A phenylalanine on a loop of the target, a VOC family protein from Actinomycetes, offers a broad aromatic ring for a binder to grip. A 71-residue minibinder gathers several side chains around that ring and lays its first strand along a strand of the target, backbone to backbone. All structures and effects on binding described here come from a computer model, with none measured in a laboratory.

Target sequence: MSCPNGGEDAARAFYGGVLGLPEVAKPPELAAGGGCWFRAERAGLTIELHVGVEPDFAPAGKAHPAFLVDDVDAVAADCSAAGFPVTWDGRFPGYCRFHTADGNGNRVEILQVDGSVSPPAAPSAPSVPVR

Starting binder: SLYFSYRGMLLLFMYDDDDGNEYLIRLRIDKKGNKFATVIDMKGDVYEYDLNKASDETREFFAEMFKYSVV

The two are predicted to dock like this:
């Protein structure tokens, strides 16, 4: 993840304030570079998000964070109440989701497993699609 | 935090290709440092990758996501 110079407070408002990810200190050797890190644990797994400062920042066009949550409606309400966009769609089967953006214009998606749709069985593993 | 536990949050990535296809991607690193990816496409098909055995092209595709991803 990236933000512009001085974009850390906007990132904190979204990832810390709305999503509830605790901020953690960067390693001392990296602290002078700016940015902010967030870390949380879920069911024995650690989630870590690094927001780095880029002087020529532009939001990524093809890949962006997607948070899988237990209650997508609750997160949508929190985003809306804090003034972040909420745009629902049903285009990704097996999930209920909405699109939002962090305070720096990075695209973010929030998803919940849709219990009304059974996922298909796993197929043979092909090569990763190229652009 | 208590708020995190209540939400059950997991960090993934969404990739949009040039043709409008979407892929949900989970990245994982094991205890030995081996990197793996799980990809779910819009048909719901699941693809598993061992990135230590993958082609250089495949590893490069995931490399940017690991820069900002969790273990």
């Amino acid at each position: 993840m990236s933000c512009p110079n001085g974009g850390e407070d906007a990132a904190r408002a979204f990832y810390g304030g709305v999503l509830g990810l605790p901020e953690v200190a960067k390693p001392p050797e990296l602290a002078a570079g700016g940015g902010c890190w967030f870390r949380a644990e879920r069911a024995g797994l650690t989630i870590e998000l690094h927001v780095g400062v880029e002087p020529d920042f532009a939001p990524a066009g093809k890949a962006h964070p997607a948070f899988l949550v237990d209650d997508v409606d609750a997160v949508a309400a929190d985003c809306s109440a804090a003034g972040f966009p909420v745009t629902w769609d049903g285009r990704f089967p097996g999930y209920c989701r909405f699109h939002t953006a962090d305070g720096n214009g990075n695209r973010v998606e929030i998803l919940q497993v849709d219990g009304s749709v059974s996922p298909p069985a796993a197929p043979s593993a092909p090569s990763v699609p190229v652009r | 935090s208590l708020y995190f536990s209540y939400r059950g949050m997991l960090l993934l990535f969404m990739y949009d290709d040039d043709d409008g296809n979407e892929y949900l991607i989970r990245l994982r690193i094991d205890k030995k440092g081996n990197k793996f990816a799980t990809v779910i496409d819009m048909k719901g098909d699941v693809y598993e990758y061992d990135l230590n055995k993958a082609s250089d092209e495949t590893r490069e595709f995931f490399a940017e996501m690991f820069k900002y991803s969790v273990v």

Each variant is made from the template, meaning the best design so far, and is compared with it. Mutations are always in the binder.

What happens on changing glycine 8 to arginine?

Prediction: The variant is superior by the score and becomes the template. Gly8, in the loop before the binder's first strand, only grazes the target's Arg42, Leu68, Val69 and Asp70. With Arg8, the backbone makes a hydrogen bond to the target's Asp70. Since that bond comes from the main chain, the benefit may lie in a steadier loop as much as in the added charge.

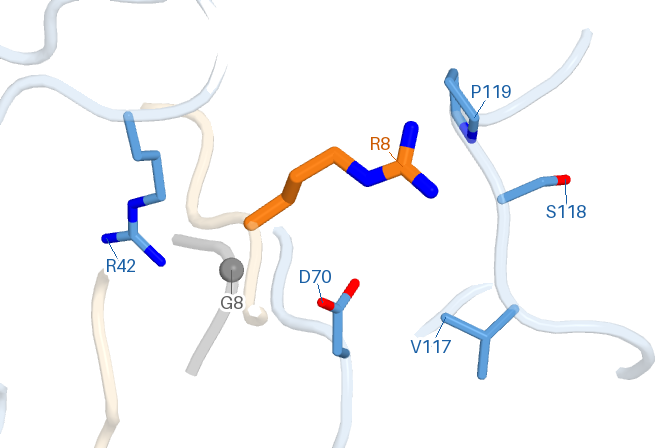
Glycine 8 to arginine near the target's Arg42 and Asp70, with the old residue in gray, the new side chain in orange and target residues in blue. In every panel, a dashed line is a polar contact in that particular model; only those that persist from model to model count as bonds in the text.

How does the design respond to changing leucine 12 to glutamine?

Prediction: Binding is predicted to be greatly impaired, so Leu12 stays. This first-strand leucine rests against the target's Ala66 and Leu68. Glutamine keeps the backbone hydrogen bond and side-chain contact with Ala66 but loses Leu68. A polar amide probably suits this greasy patch poorly, and new contacts with the target's tail, at Pro129 and Val130, do not compensate.

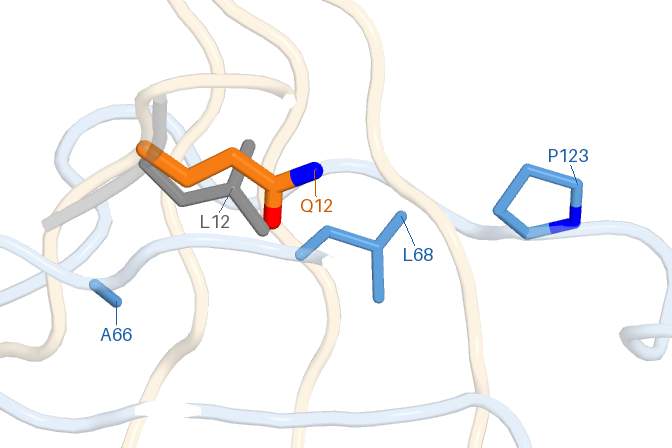
Leucine 12 to glutamine beside the target's Ala66 and Leu68.

What follows from changing phenylalanine 4 to tyrosine?

Prediction: The score is about level, and the template keeps Phe4. In the binder's opening loop, Phe4 leans on the target's Arg42, whereas Tyr4 finds no lasting partner. The binder's Val46 also slips off the target's Ala122. Neither contact seems to matter much in this template.

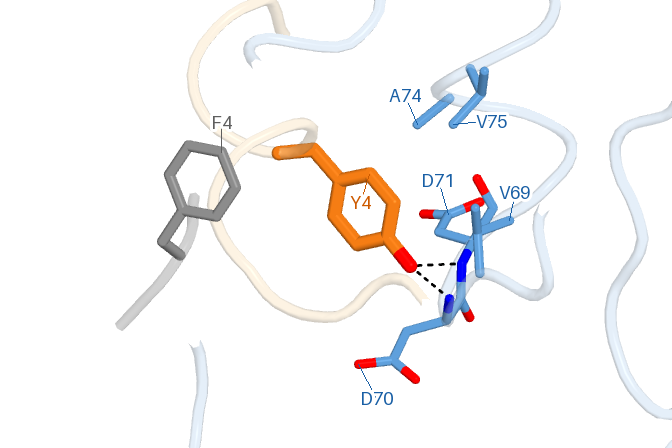
Phenylalanine 4 to tyrosine near the target's Asp71, Ala74 and Val75, with the old binder laid onto the new pose.

What about changing leucine 11 to lysine together with valine 46 to leucine?

Prediction: This pair is inferior by the score and is dropped. Leu11, in the first strand, nestles against the target's Ile47, Pro65 and Phe67. Lysine trades Pro65 for Leu49 and brings a charge into nonpolar surroundings. In the fourth strand, Val46 contacts the target's Ala122, while Leu46 merely brushes Ala121 and Pro123. The binder's Asp16 also loses its salt bridge to the target's Arg107. The lysine is a plausible cause, but the two mutations cannot be separated here.

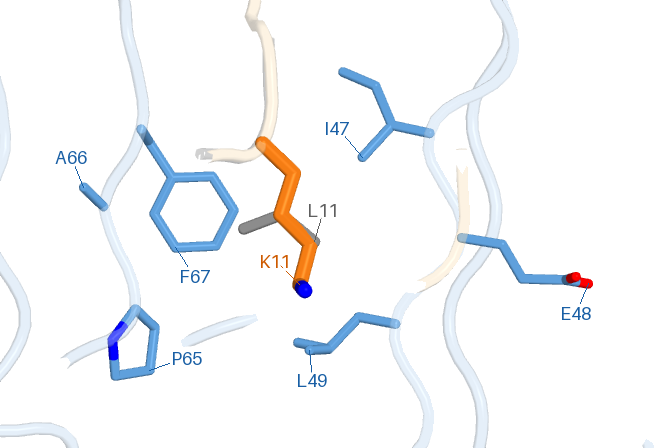
Leucine 11 to lysine among the target's Ile47, Leu49, Pro65 and Phe67.

What comes of changing leucine 11 to phenylalanine?

Prediction: The mutation is predicted to impair binding, and Leu11 is retained. The ring still meets the target's Pro65 and Phe67 but misses Ile47, and the bridge from the binder's Asp16 to Arg107 again disappears. Being hydrophobic is apparently not enough: this spot seems to suit the size and branched shape of leucine.

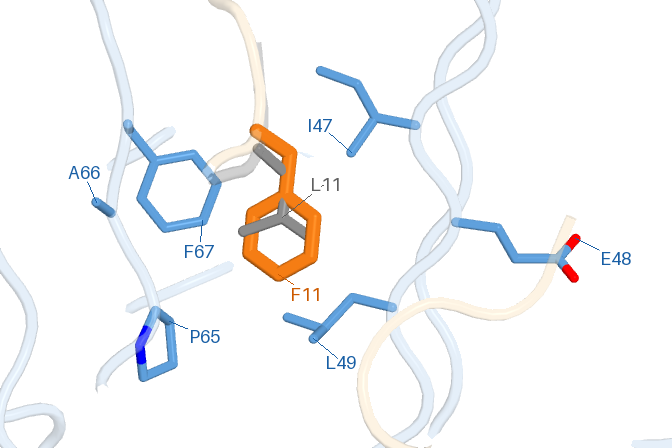
Leucine 11 to phenylalanine near the target's Ile47, Pro65 and Phe67.

How does the binder fare on changing leucine 10 to glutamate and tyrosine 68 to alanine?

Prediction: Together they are predicted to improve binding, and both enter the template. Glu10 preserves the first strand's backbone hydrogen bond with the target's Leu68 but gives up leucine's side-chain contact with it. In the binder's helix, Ala68 touches the target's Met1 as the tyrosine did, and adds a backbone hydrogen bond with the target's His50. A smaller side chain may let the helix approach more closely, though neither mutation can be credited alone.

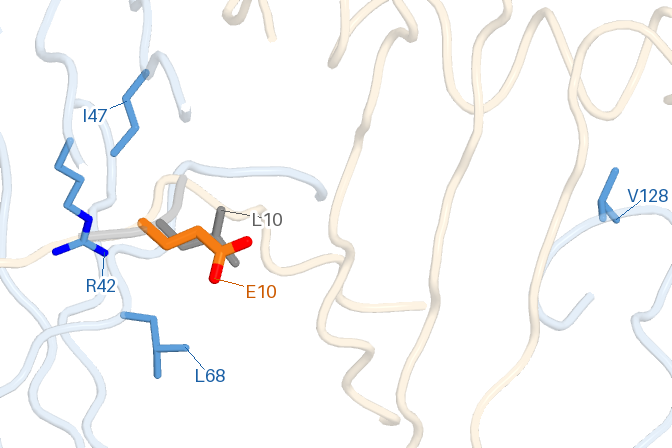
Leucine 10 to glutamate near the target's Arg42, Ile47 and Leu68.

What is the effect of changing glutamate 10 to glycine?

Prediction: By the score this variant is far inferior, so Glu10 remains. The backbone bond with the target's Leu68 survives, and the local contacts do not explain the drop. Farther off, the binder's Arg7 loses its salt bridge to the target's Asp78, and the binder's Val70 parts from Glu48. Glycine is very flexible and forms strands poorly, so it may loosen a strand that either leucine or glutamate can support.

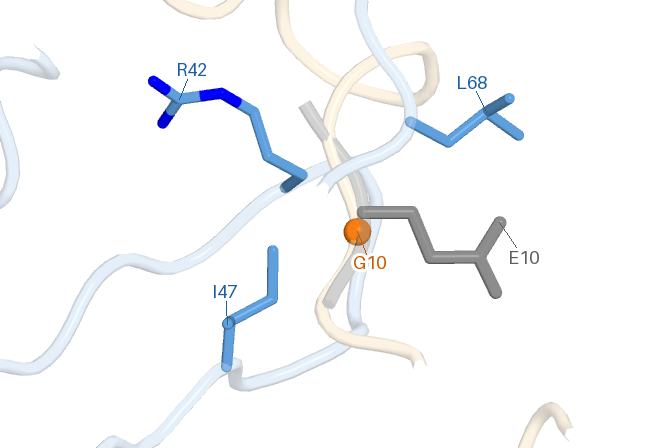
Glutamate 10 to glycine near the target's Arg42, Ile47 and Leu68.

What results from changing arginine 7 to methionine?

Prediction: Methionine is superior by the score and is carried forward. Arg7, in the opening loop, forms a salt bridge with the target's Asp78, hydrogen bonds to the backbone of Val18 and Leu19, and lies against Leu19 and Val75. Met7 keeps Val75 and settles against the target's Val69, Asp70 and Asp71. The binder's Arg8 regains its backbone bond to Asp70, and Met9 picks up Val69. A flexible, nonpolar chain seems to seat this loop well enough to outweigh the lost polar bonds.

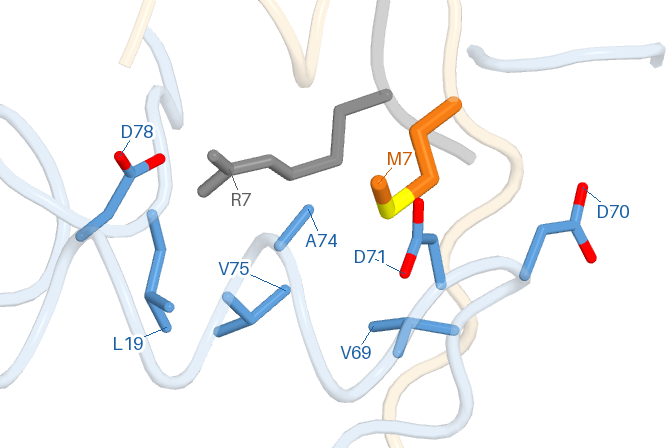
Arginine 7 to methionine near the target's Val69, Asp70, Asp71, Val75 and Asp78.

What happens on changing aspartate 45 to tyrosine?

Prediction: Modelled binding is essentially unchanged, and Asp45 stays. Both side chains lie against the target's Pro123 from the binder's fourth strand. Aromatic rings often stack well on proline, but here the ring brings no net benefit, and contacts elsewhere are both gained and lost.

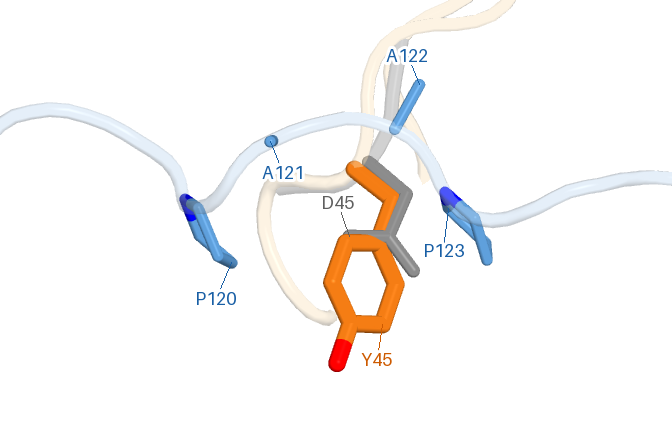
Aspartate 45 to tyrosine beside the target's Pro120, Ala121, Ala122 and Pro123.

How does the design respond to changing valine 70 to glycine?

Prediction: This is predicted to improve binding, and Gly70 joins the template. Near the binder's end, Val70 only skims the target's His50, and glycine is similarly faint against Glu48 and His50. The binder's Val71 leaves His50, while its Phe4 gains the target's Asp78. These contacts offer no clear explanation, though glycine may let the chain end relax.

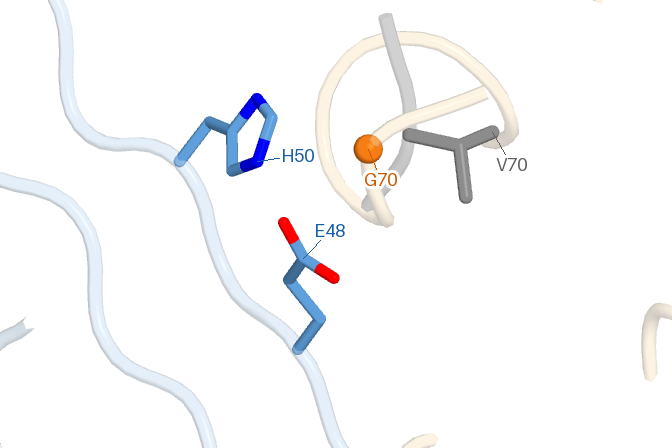
Valine 70 to glycine near the target's Glu48 and His50.

What follows from changing aspartate 18 to asparagine?

Prediction: The variant scores much like the template, which keeps Asp18. This residue, in the loop after the first strand, makes a salt bridge with the target's Lys62, which neutral asparagine hardly reaches. The bridge may add little because water competes for charges at the rim of an interface.

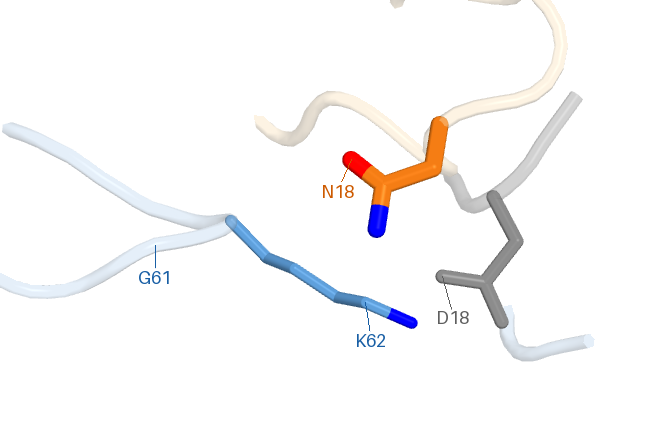
Aspartate 18 to asparagine near the target's Gly61 and Lys62.

What about changing aspartate 16 to glutamate?

Prediction: No real change in binding is expected, so Asp16 is kept. At the end of the first strand, either acid makes a backbone hydrogen bond with the target's Lys62 and a salt bridge with Arg107. The site appears to accommodate the longer chain.

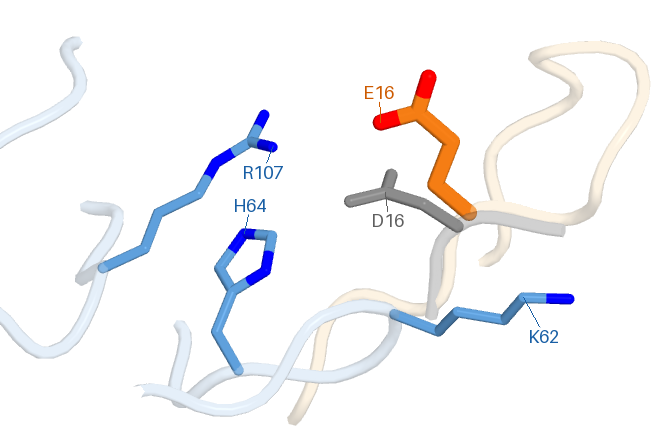
Aspartate 16 to glutamate near the target's Lys62, His64 and Arg107.

What comes of changing aspartate 18 to glutamate?

Prediction: The score hardly moves, and Asp18 stays. Glutamate retains the charge but loses the bridge to the target's Lys62, and contacts with Val128 and Pro129 in the target's tail also lapse. As with asparagine, the bridge looks dispensable.

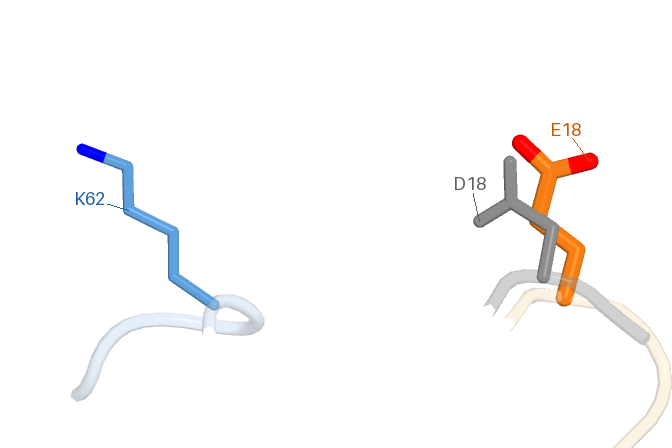
Aspartate 18 to glutamate near the target's Lys62.

How does the binder fare on changing leucine 2 to valine?

Prediction: The two designs are about equal by the score, and Leu2 remains. Neither residue holds on to the target from the tip of the opening loop, so a shorter side chain presumably has little to disturb.

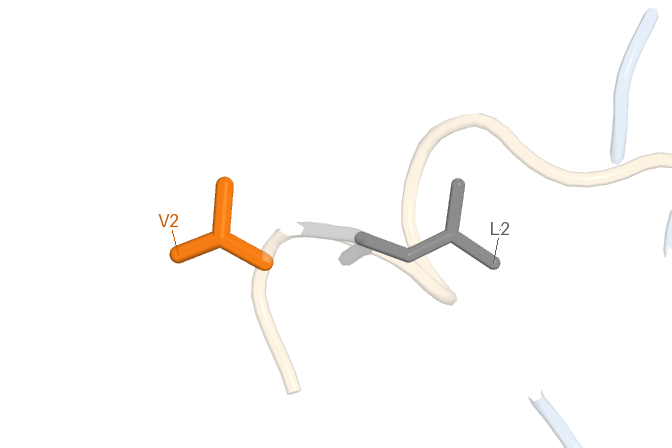
Leucine 2 to valine, with the old binder laid onto the new pose and no target residue close enough to draw.

What is the effect of changing serine 5 to glutamine?

Prediction: Predicted binding stays about the same, and the template keeps Ser5. The loop backbone at Ser5 hydrogen bonds to the target's Arg42, whereas Gln5 makes only glancing contact with it. That bond seems to carry little weight alone.

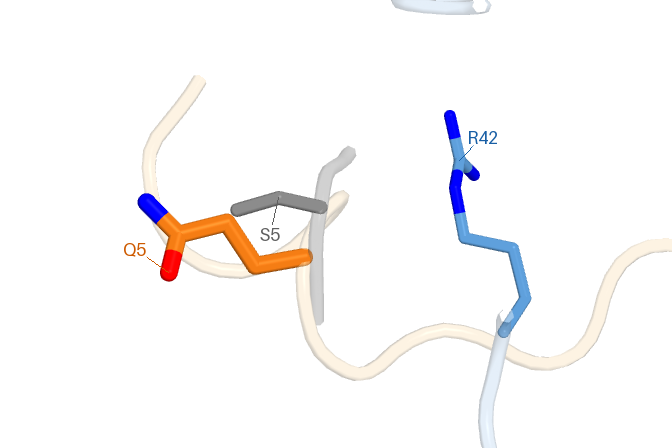
Serine 5 to glutamine beside the target's Arg42.

What results from changing valine 46 to methionine?

Prediction: The variant is neither superior nor inferior by the score, so Val46 stays. Valine just grazes the target's Pro123, and methionine extends that light touch to Pro120 and Ala122. This proline-rich stretch apparently offers no pocket for the longer chain.

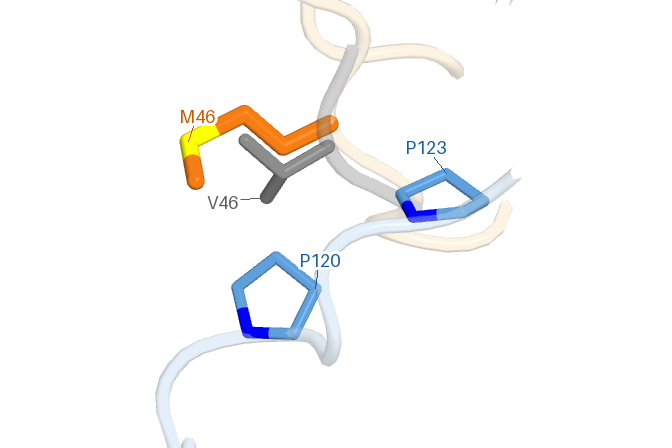
Valine 46 to methionine near the target's Pro120 and Pro123.

What happens on changing glutamate 57 to aspartate?

Prediction: Computed binding is practically unaffected, and Glu57 is retained. Neither acid in this helix position has a persistent target contact, and the swap preserves the charge.

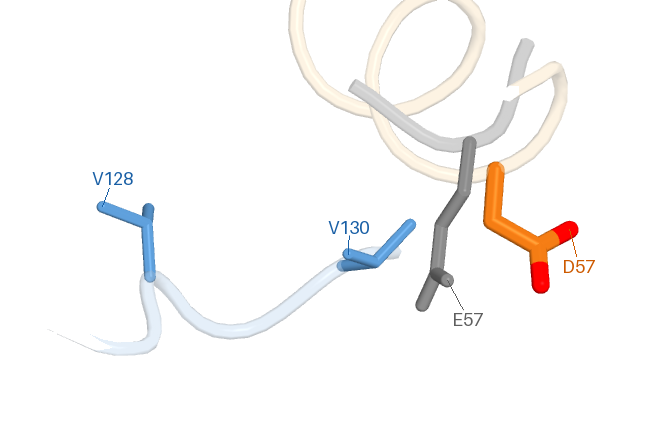
Glutamate 57 to aspartate near the target's Val128 and Val130.

The best design overall carries Met7, Arg8, Glu10, Ala68 and Gly70. It is far superior to the starting binder by the score, and its interface is predicted with confidence.

Final binder: SLYFSYMRMELLFMYDDDDGNEYLIRLRIDKKGNKFATVIDMKGDVYEYDLNKASDETREFFAEMFKASGV

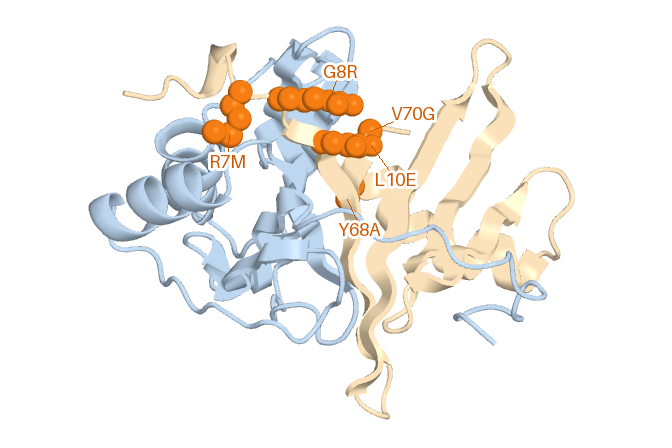
The whole final complex, with the target in pale blue, the binder in pale orange and side chains that differ from the start as orange spheres.

So what does this target want from a binder?

The predictions favor a firm strand, with backbone bonds from binder positions 10, 12, 14 and 16 to the target's Leu68, Ala66, His64 and Lys62. Leucine is preferred at 11, against the target's Ile47, Pro65 and Phe67, and at 12, over Ala66 and Leu68. Position 10 accepts leucine or glutamate. The mutations to avoid are glycine at 10, glutamine at 12, and phenylalanine or probably lysine at 11.

Ahead of the strand, the model favors methionine at 7, against the target's Val69 and Val75, and arginine over glycine at 8, beside Asp70. Near the binder's other end it favors glycine at 70 and, in combination with Glu10, alanine at 68. Either acid at 16 pairs with the target's Arg107, while the substitutions at 2, 4, 5, 18, 45 and 57, and methionine at 46, make little difference.

The target's loop phenylalanine, Phe92, stays surrounded by the binder's Met14, Glu22, Leu24, Ile40 and Met42, and the binder's Tyr47, Tyr49 and Phe61 hold the target's tail. No variant mutates these positions, so their mostly nonpolar contacts are a modelled arrangement worth preserving, with their individual importance untested.